Engineer: A leucine on a loop of the target, a META domain-containing protein from a Methanomassiliicoccales archaeon, touches both helices of our 66-residue minibinder.

The target sequence is: MNSNKSSLPVIDRIWSLEEMVLGKRTLKAEKGLFTLFLEVDGNARMRVDCNRAHGSYRLRKDSLSFGPLAATRAYCGGESLHDHFLQLIEATHSYKIQGDRLTLISLDGMLIFSPLG

The starting binder is: SKWIEEKRENLVRMVDYAIDNGPNYEEIVEAYLKGKKKHLTEEEMKDFEEKLNKDFEKVKEEKRKQ

This is the structural model for those sequences.
Amino acid sequence: MNSNKSSLPVIDRIWSLEEMVLGKRTLKAEKGLFTLFLEVDGNARMRVDCNRAHGSYRLRKDSLSFGPLAATRAYCGGESLHDHFLQLIEATHSYKIQGDRLTLISLDGMLIFSPLG
Amino acid sequence: SKWIEEKRENLVRMVDYAIDNGPNYEEIVEAYLKGKKKHLTEEEMKDFEEKLNKDFEKVKEEKRKQ
Repeated sequence: MNSNKSSLPVIDRIWSLEEMVLGKRTLKAEKGLFTLFLEVDGNARMRVDCNRAHGSYRLRKDSLSFGPLAATRAYCGGESLHDHFLQLIEATHSYKIQGDRLTLISLDGMLIFSPLG
Repeated sequence: SKWIEEKRENLVRMVDYAIDNGPNYEEIVEAYLKGKKKHLTEEEMKDFEEKLNKDFEKVKEEKRKQ
């Protein structure tokens, strides 16, 4: 993918999770603990608390979805947002970018990211 | 059904968050409904949207009182 024409703020940028909205809860995340990086070649890479994950993604004008994720399986602790993050990633069907905020949207809730760097 | 009600409640919560924090809640609703259409009949979708609008008016009214 040539980045000159489609230099979307979404790809080739490390996104850090700030909050998630899931059910009746708004949950805050420590900066850098959950990250998303969409490579120009169609591979998504993620930090998921103490784990790493990757898989394909499909990005269109208003939609974003992820293929099956391959991930390490360490236990991150009972208070970790690990399972909630993966639930919302796997359910994602669309996204919005407003300023430097990236929001992933699903029927289960949303993930709100800001640039890490 | 309970599944439909749960998904509507999820969206109402997302909108409640967005009114205070961004992103633009109308864009969230638009994006959400694109995904929802694959799961509902036309009649179910109409009912979903009617109930959703009532819930949104409640959220907006509560925000206005602040």

Analyst: That is target L107, which lies beside the acidic D108 and near nonpolar strand residues such as I105 and M110. All structures here are modeled, and the effects on binding are estimates untested by experiment.

Engineer: Is predicted binding worse or better with the binder mutation M14T?

Analyst: Worse. M14, in helix 1, rests against target G109 and M110, and the mutant cannot be placed reliably on the target. Threonine is probably too small and polar to cover that patch.

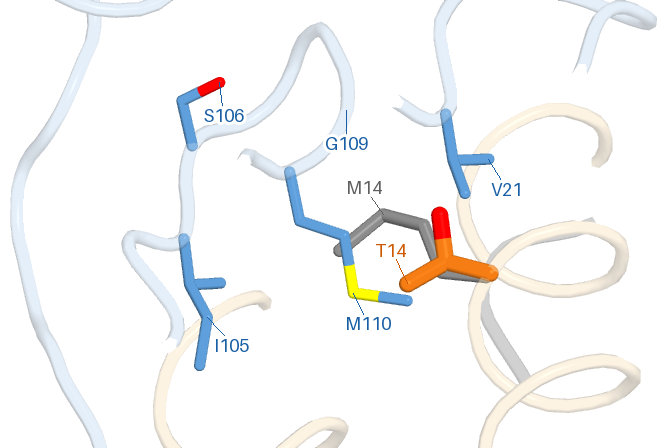
M14T overlaid on the earlier pose, with the old side chain gray, the new one orange and target residues, including G109 and M110, blue. Dashes in these pictures mark polar contacts in a single prediction; only those that persist from model to model count as bonds in the text.

Engineer: Does the Y17E mutant retain less predicted affinity than the working design, still our starting sequence?

Analyst: Yes, it retains less. Y17 in helix 1 hydrogen-bonds to target E19 and packs against E19, V21, T26, M110 and I112. Glutamate gives no dependable pose, plausibly because it removes the broad ring and brings a negative charge toward E19.

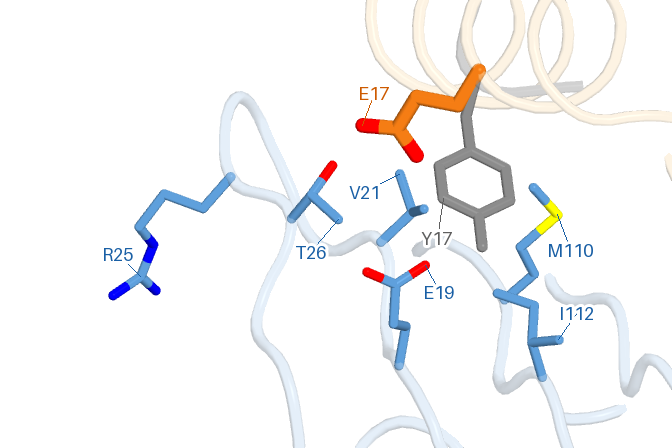
Y17E overlaid on the earlier pose, near target E19, V21, T26, M110 and I112.

Engineer: What happens to binding in the N10E mutant?

Analyst: It is predicted to go down. N10 in helix 1 hydrogen-bonds to the backbone of target L107 and lies against D108. The mutant's placement is uncertain, but repulsion between glutamate and D108 is a reasonable explanation.

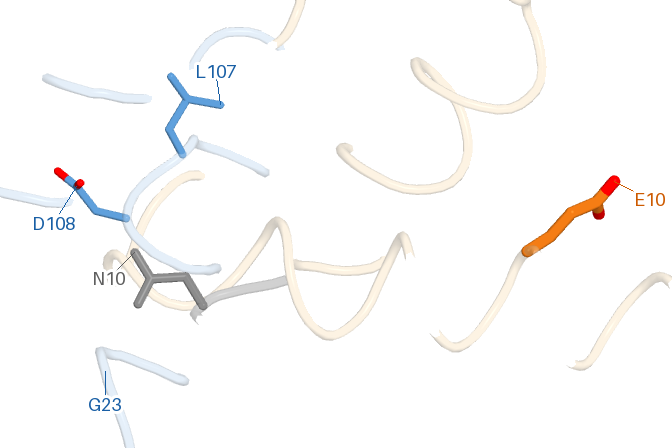
N10E overlaid on the earlier pose, beside target G23, L107 and D108.

Engineer: Would K7M help or hurt the interaction?

Analyst: Hurt, by the prediction. K7 in helix 1 leans on target L107 and forms a salt bridge with D108, while the mutant finds no convincing arrangement. Methionine can mimic lysine's hydrocarbon stem, so the missing charge may be what matters.

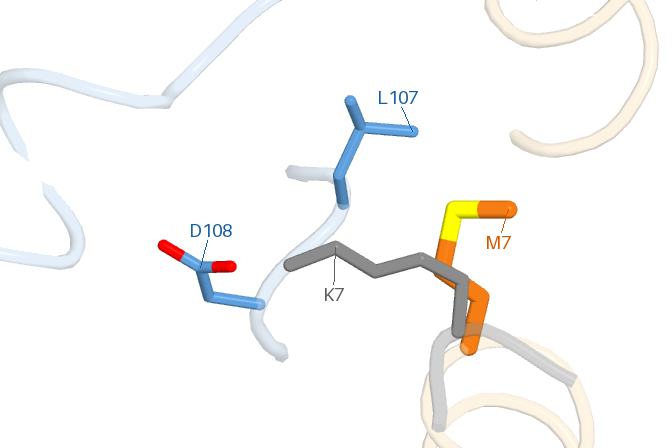
K7M beside target L107 and D108.

Engineer: Is binding expected to be worse or better with E30D?

Analyst: Neither; it is about unchanged. E30 in helix 2 only grazes target K96, and the shorter aspartate makes no lasting target contact. There seems to be little to lose, and the working design keeps E30.

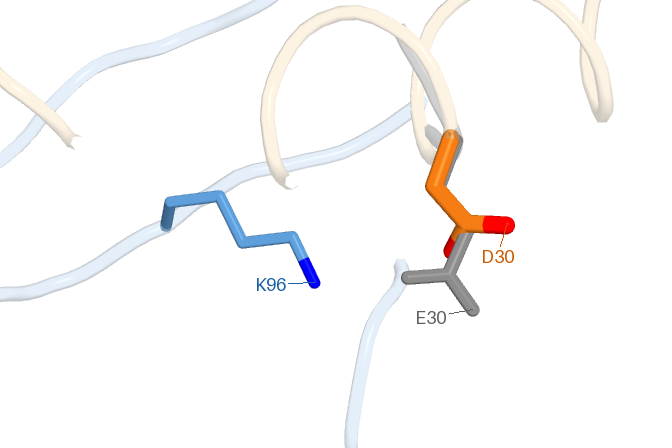
E30D with target K96.

Engineer: Does the G22E mutant retain less affinity than the working design?

Analyst: Yes, it is computed to retain less. G22, in the binder's loop, makes a backbone hydrogen bond to target R101, and with glutamate no clear binding mode emerges. Although an acid might seem to suit arginine, the loop may need a backbone shape that glycine adopts more easily.

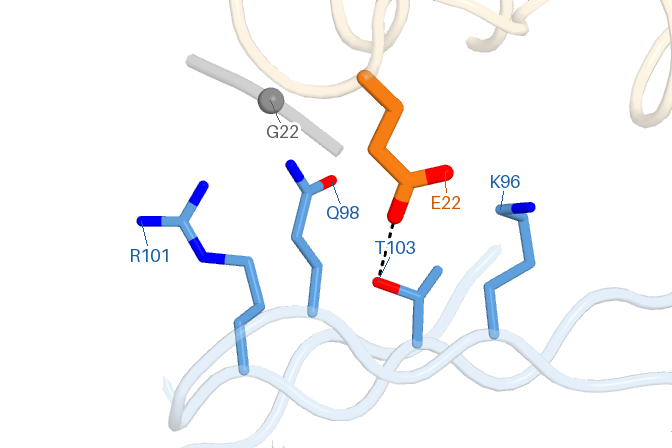
G22E near target K96, Q98, R101 and T103.

Engineer: What happens to binding with Y17W?

Analyst: It likely stays put, according to the model. Tryptophan keeps the hydrogen bond to target E19 and most of the packing, trading T26 for R101, while a few contacts shift elsewhere. Either large aromatic with a hydrogen-bond donor appears to serve, and Y17 stays.

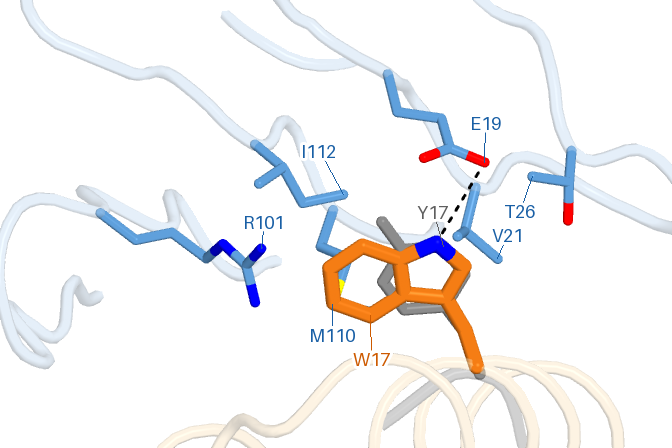
Y17W among target E19, V21, T26, R101, M110 and I112.

Engineer: Would Y32I help or hurt?

Analyst: It is predicted to hurt. Y32 in helix 2 lies against target S106 and L107 and hydrogen-bonds to the L107 backbone. The mutant has no trustworthy pose. A shorter, branched side chain may be unable to reach the surface that the ring covers.

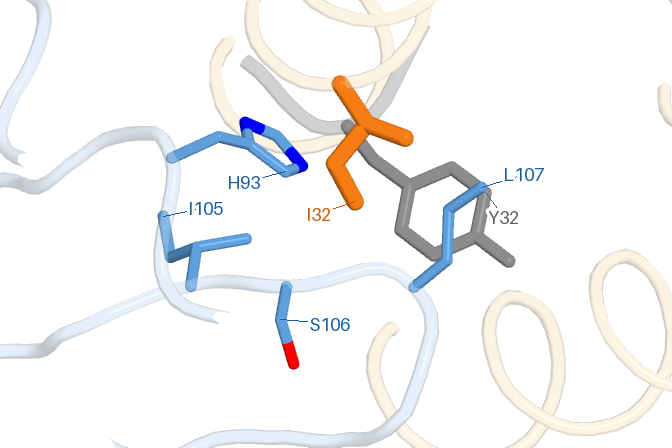
Y32I near target H93, I105, S106 and L107.

Engineer: Is modeled binding worse or better with Y32F?

Analyst: Far better, and Y32F enters the working design. Phenylalanine keeps the packing on target S106 and L107 without the hydrogen bond. Elsewhere, binder E30 gains a salt bridge with target K96, and binder P23 loses contact with target T103. Perhaps the ring is the useful part, and burying the hydroxyl costs more than its bond repays.

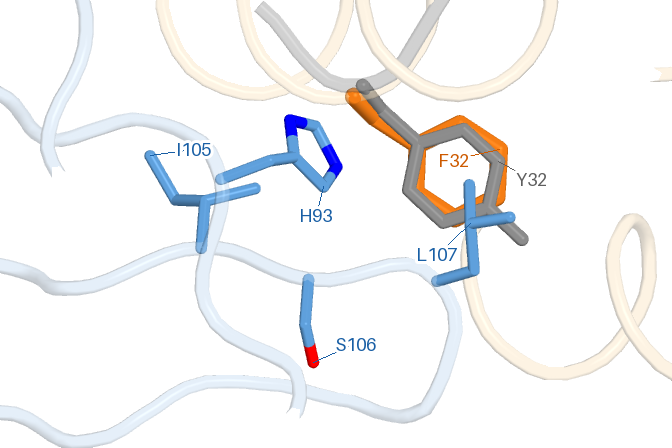
Y32F near target H93, I105, S106 and L107.

Engineer: Does the R13S mutant retain less affinity than this new working design?

Analyst: No, it is predicted to hold more, so R13S is carried forward. R13 in helix 1 presses against target K24, another positive residue, whereas serine hydrogen-bonds to the backbone of target G23. Binder P23 regains target T103, and binder G22 loses its bond to target R101. Relieving the charge pairing may help in this particular setting, though the shifts in the loop could also matter.

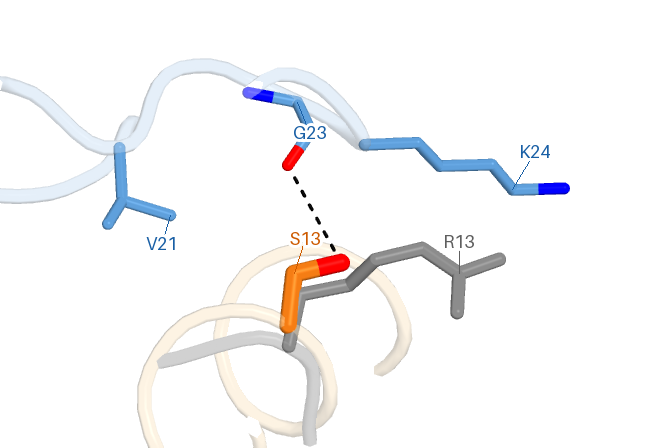
R13S beside target V21, G23 and K24.

Engineer: What happens to binding in the P23L mutant?

Analyst: It is expected to go up, and P23L is kept. In the binder's loop, proline touches target R101 and T103, while leucine touches Q98 and R101. Binder N24 gains a backbone hydrogen bond to target Q98, and binder A31 meets target K96. Removing proline's constraint may let the loop settle better against the strands.

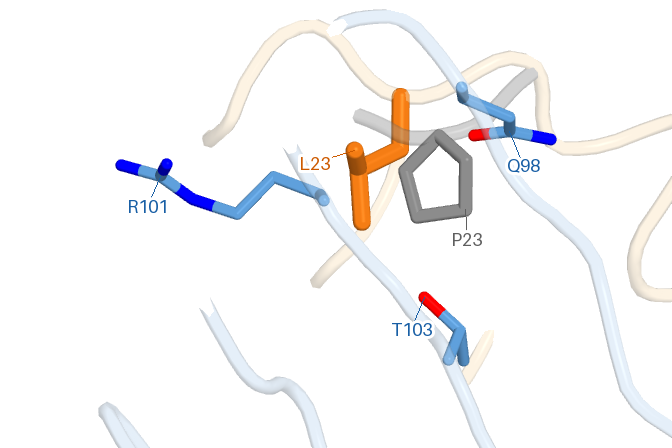
P23L with target Q98, R101 and T103.

Engineer: Would K36I help or hurt the interaction?

Analyst: Help, the prediction says, and it joins the working design. Both side chains reach target L107 from helix 2, but isoleucine presumably suits that leucine better, being wholly nonpolar. The gain comes despite binder L23 losing contact with target Q98, and binder A31 with target S94 and K96.

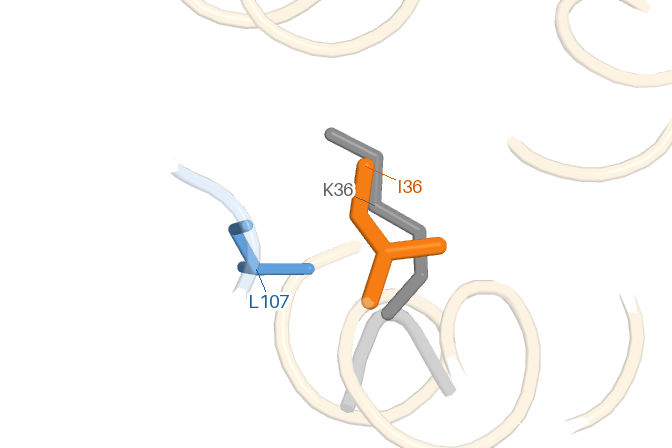
K36I beside target L107.

Engineer: Is predicted binding worse or better with N10L?

Analyst: Neither, so N10 stays. Leucine gives up the hydrogen bond to the target L107 backbone and nestles against L22, G23, D108 and G109. Among other shifts, binder K7 now bonds to that backbone, while binder S13 loses its bond to target G23. The new contacts seem to offset the losses, suggesting that glutamate's trouble here is its charge.

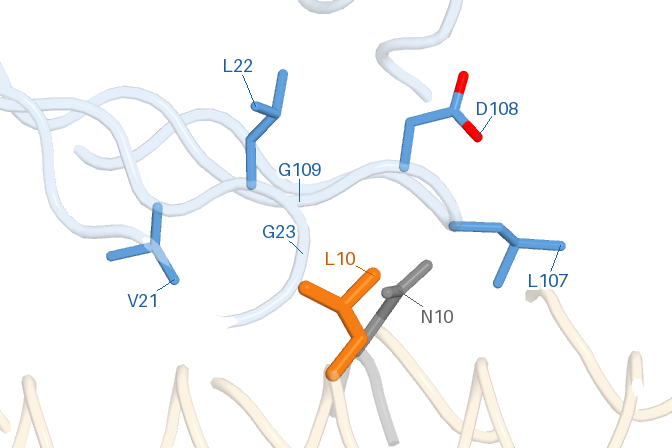
N10L among target L22, G23, L107, D108 and G109.

Engineer: Does the S13R mutant retain less affinity than the working design?

Analyst: No, it retains about the same in the model, and S13 stays. Restoring arginine exchanges the hydrogen bond to target G23 for packing on K24. Serine's earlier advantage may depend on the surrounding sequence, which now includes P23L/K36I, but the contacts don't settle why.

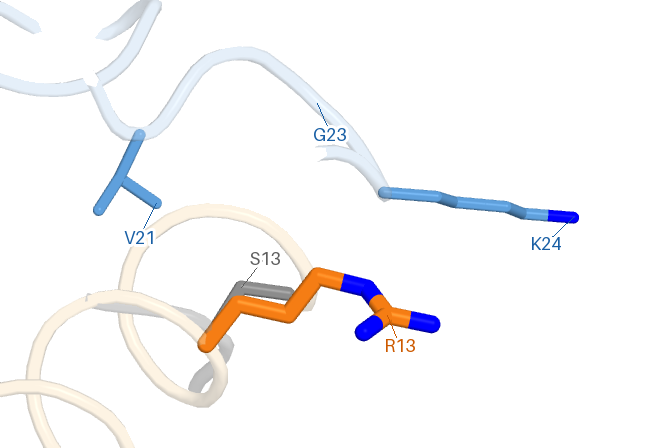
S13R beside target V21, G23 and K24.

Engineer: What happens to binding with G35L?

Analyst: It is predicted to stay put, so G35 remains. This helix 2 glycine hardly reaches target H93 and L107, while leucine packs against both and S106. However, binder N10 loses its packing on target D108, and binder A31 its backbone bond to H93, which may cancel any benefit.

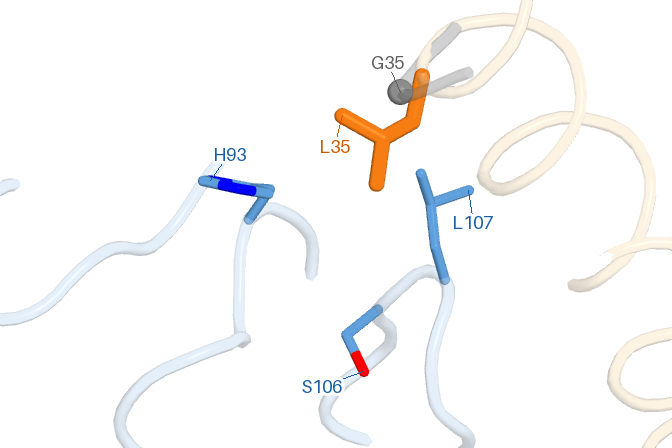
G35L near target H93, S106 and L107.

Engineer: Would M14I help or hurt?

Analyst: Neither, really, as modeled, and M14 stays. Isoleucine covers target G109 and M110 as methionine does, and binder I28 and F32 gain contact with target I105. Since isoleucine branches like threonine, the loss with M14T more likely reflects size or polarity than branching.

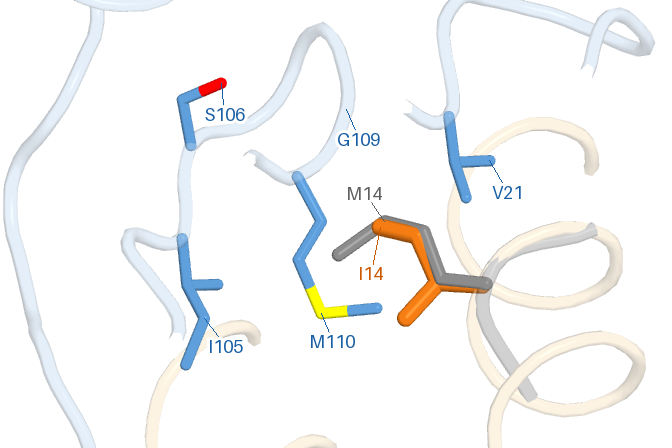
M14I near target I105, G109 and M110.

Engineer: Which design comes out best overall?

Analyst: The one carrying R13S/P23L/Y32F/K36I. It has a confidently modeled interface and is predicted to bind far better than the start.

Its sequence is: SKWIEEKRENLVSMVDYAIDNGLNYEEIVEAFLKGIKKHLTEEEMKDFEEKLNKDFEKVKEEKRKQ

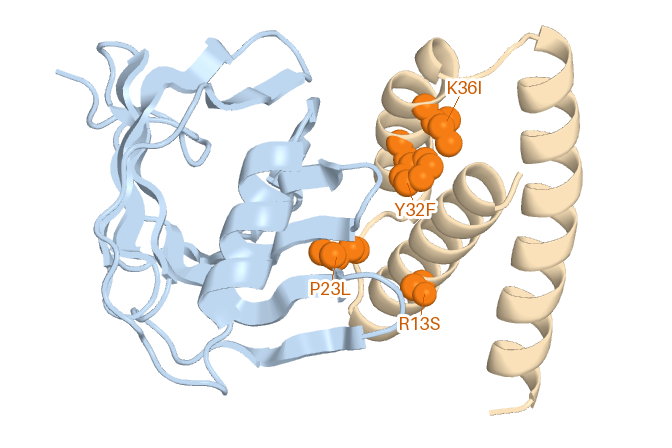
The final complex, with the target pale blue, the binder pale orange and the R13S/P23L/Y32F/K36I side chains as orange spheres.

Engineer: So what does this target want from a binder?

Analyst: The predictions favor nonpolar packing around target L107, supplied by binder W3, the stem of K7, I36 and F32, whose introduction gives the largest gain. Along helix 1, they favor a positive residue at 7 for target D108, asparagine or leucine at 10, and methionine or isoleucine at 14 over target G109 and M110. Binder position 17 suits tyrosine or tryptophan, which cover the nonpolar strand residues and donate a hydrogen bond to target E19.

In the binder's loop, they favor glycine at 22 and leucine at 23, next to target R101. Serine at binder position 13 beats arginine in one setting and ties in another, and extra bulk at 35 brings no predicted gain. They argue against glutamate at binder positions 10, 17 and 22, threonine at 14, methionine in place of the charged K7, and isoleucine in place of the ring at 32.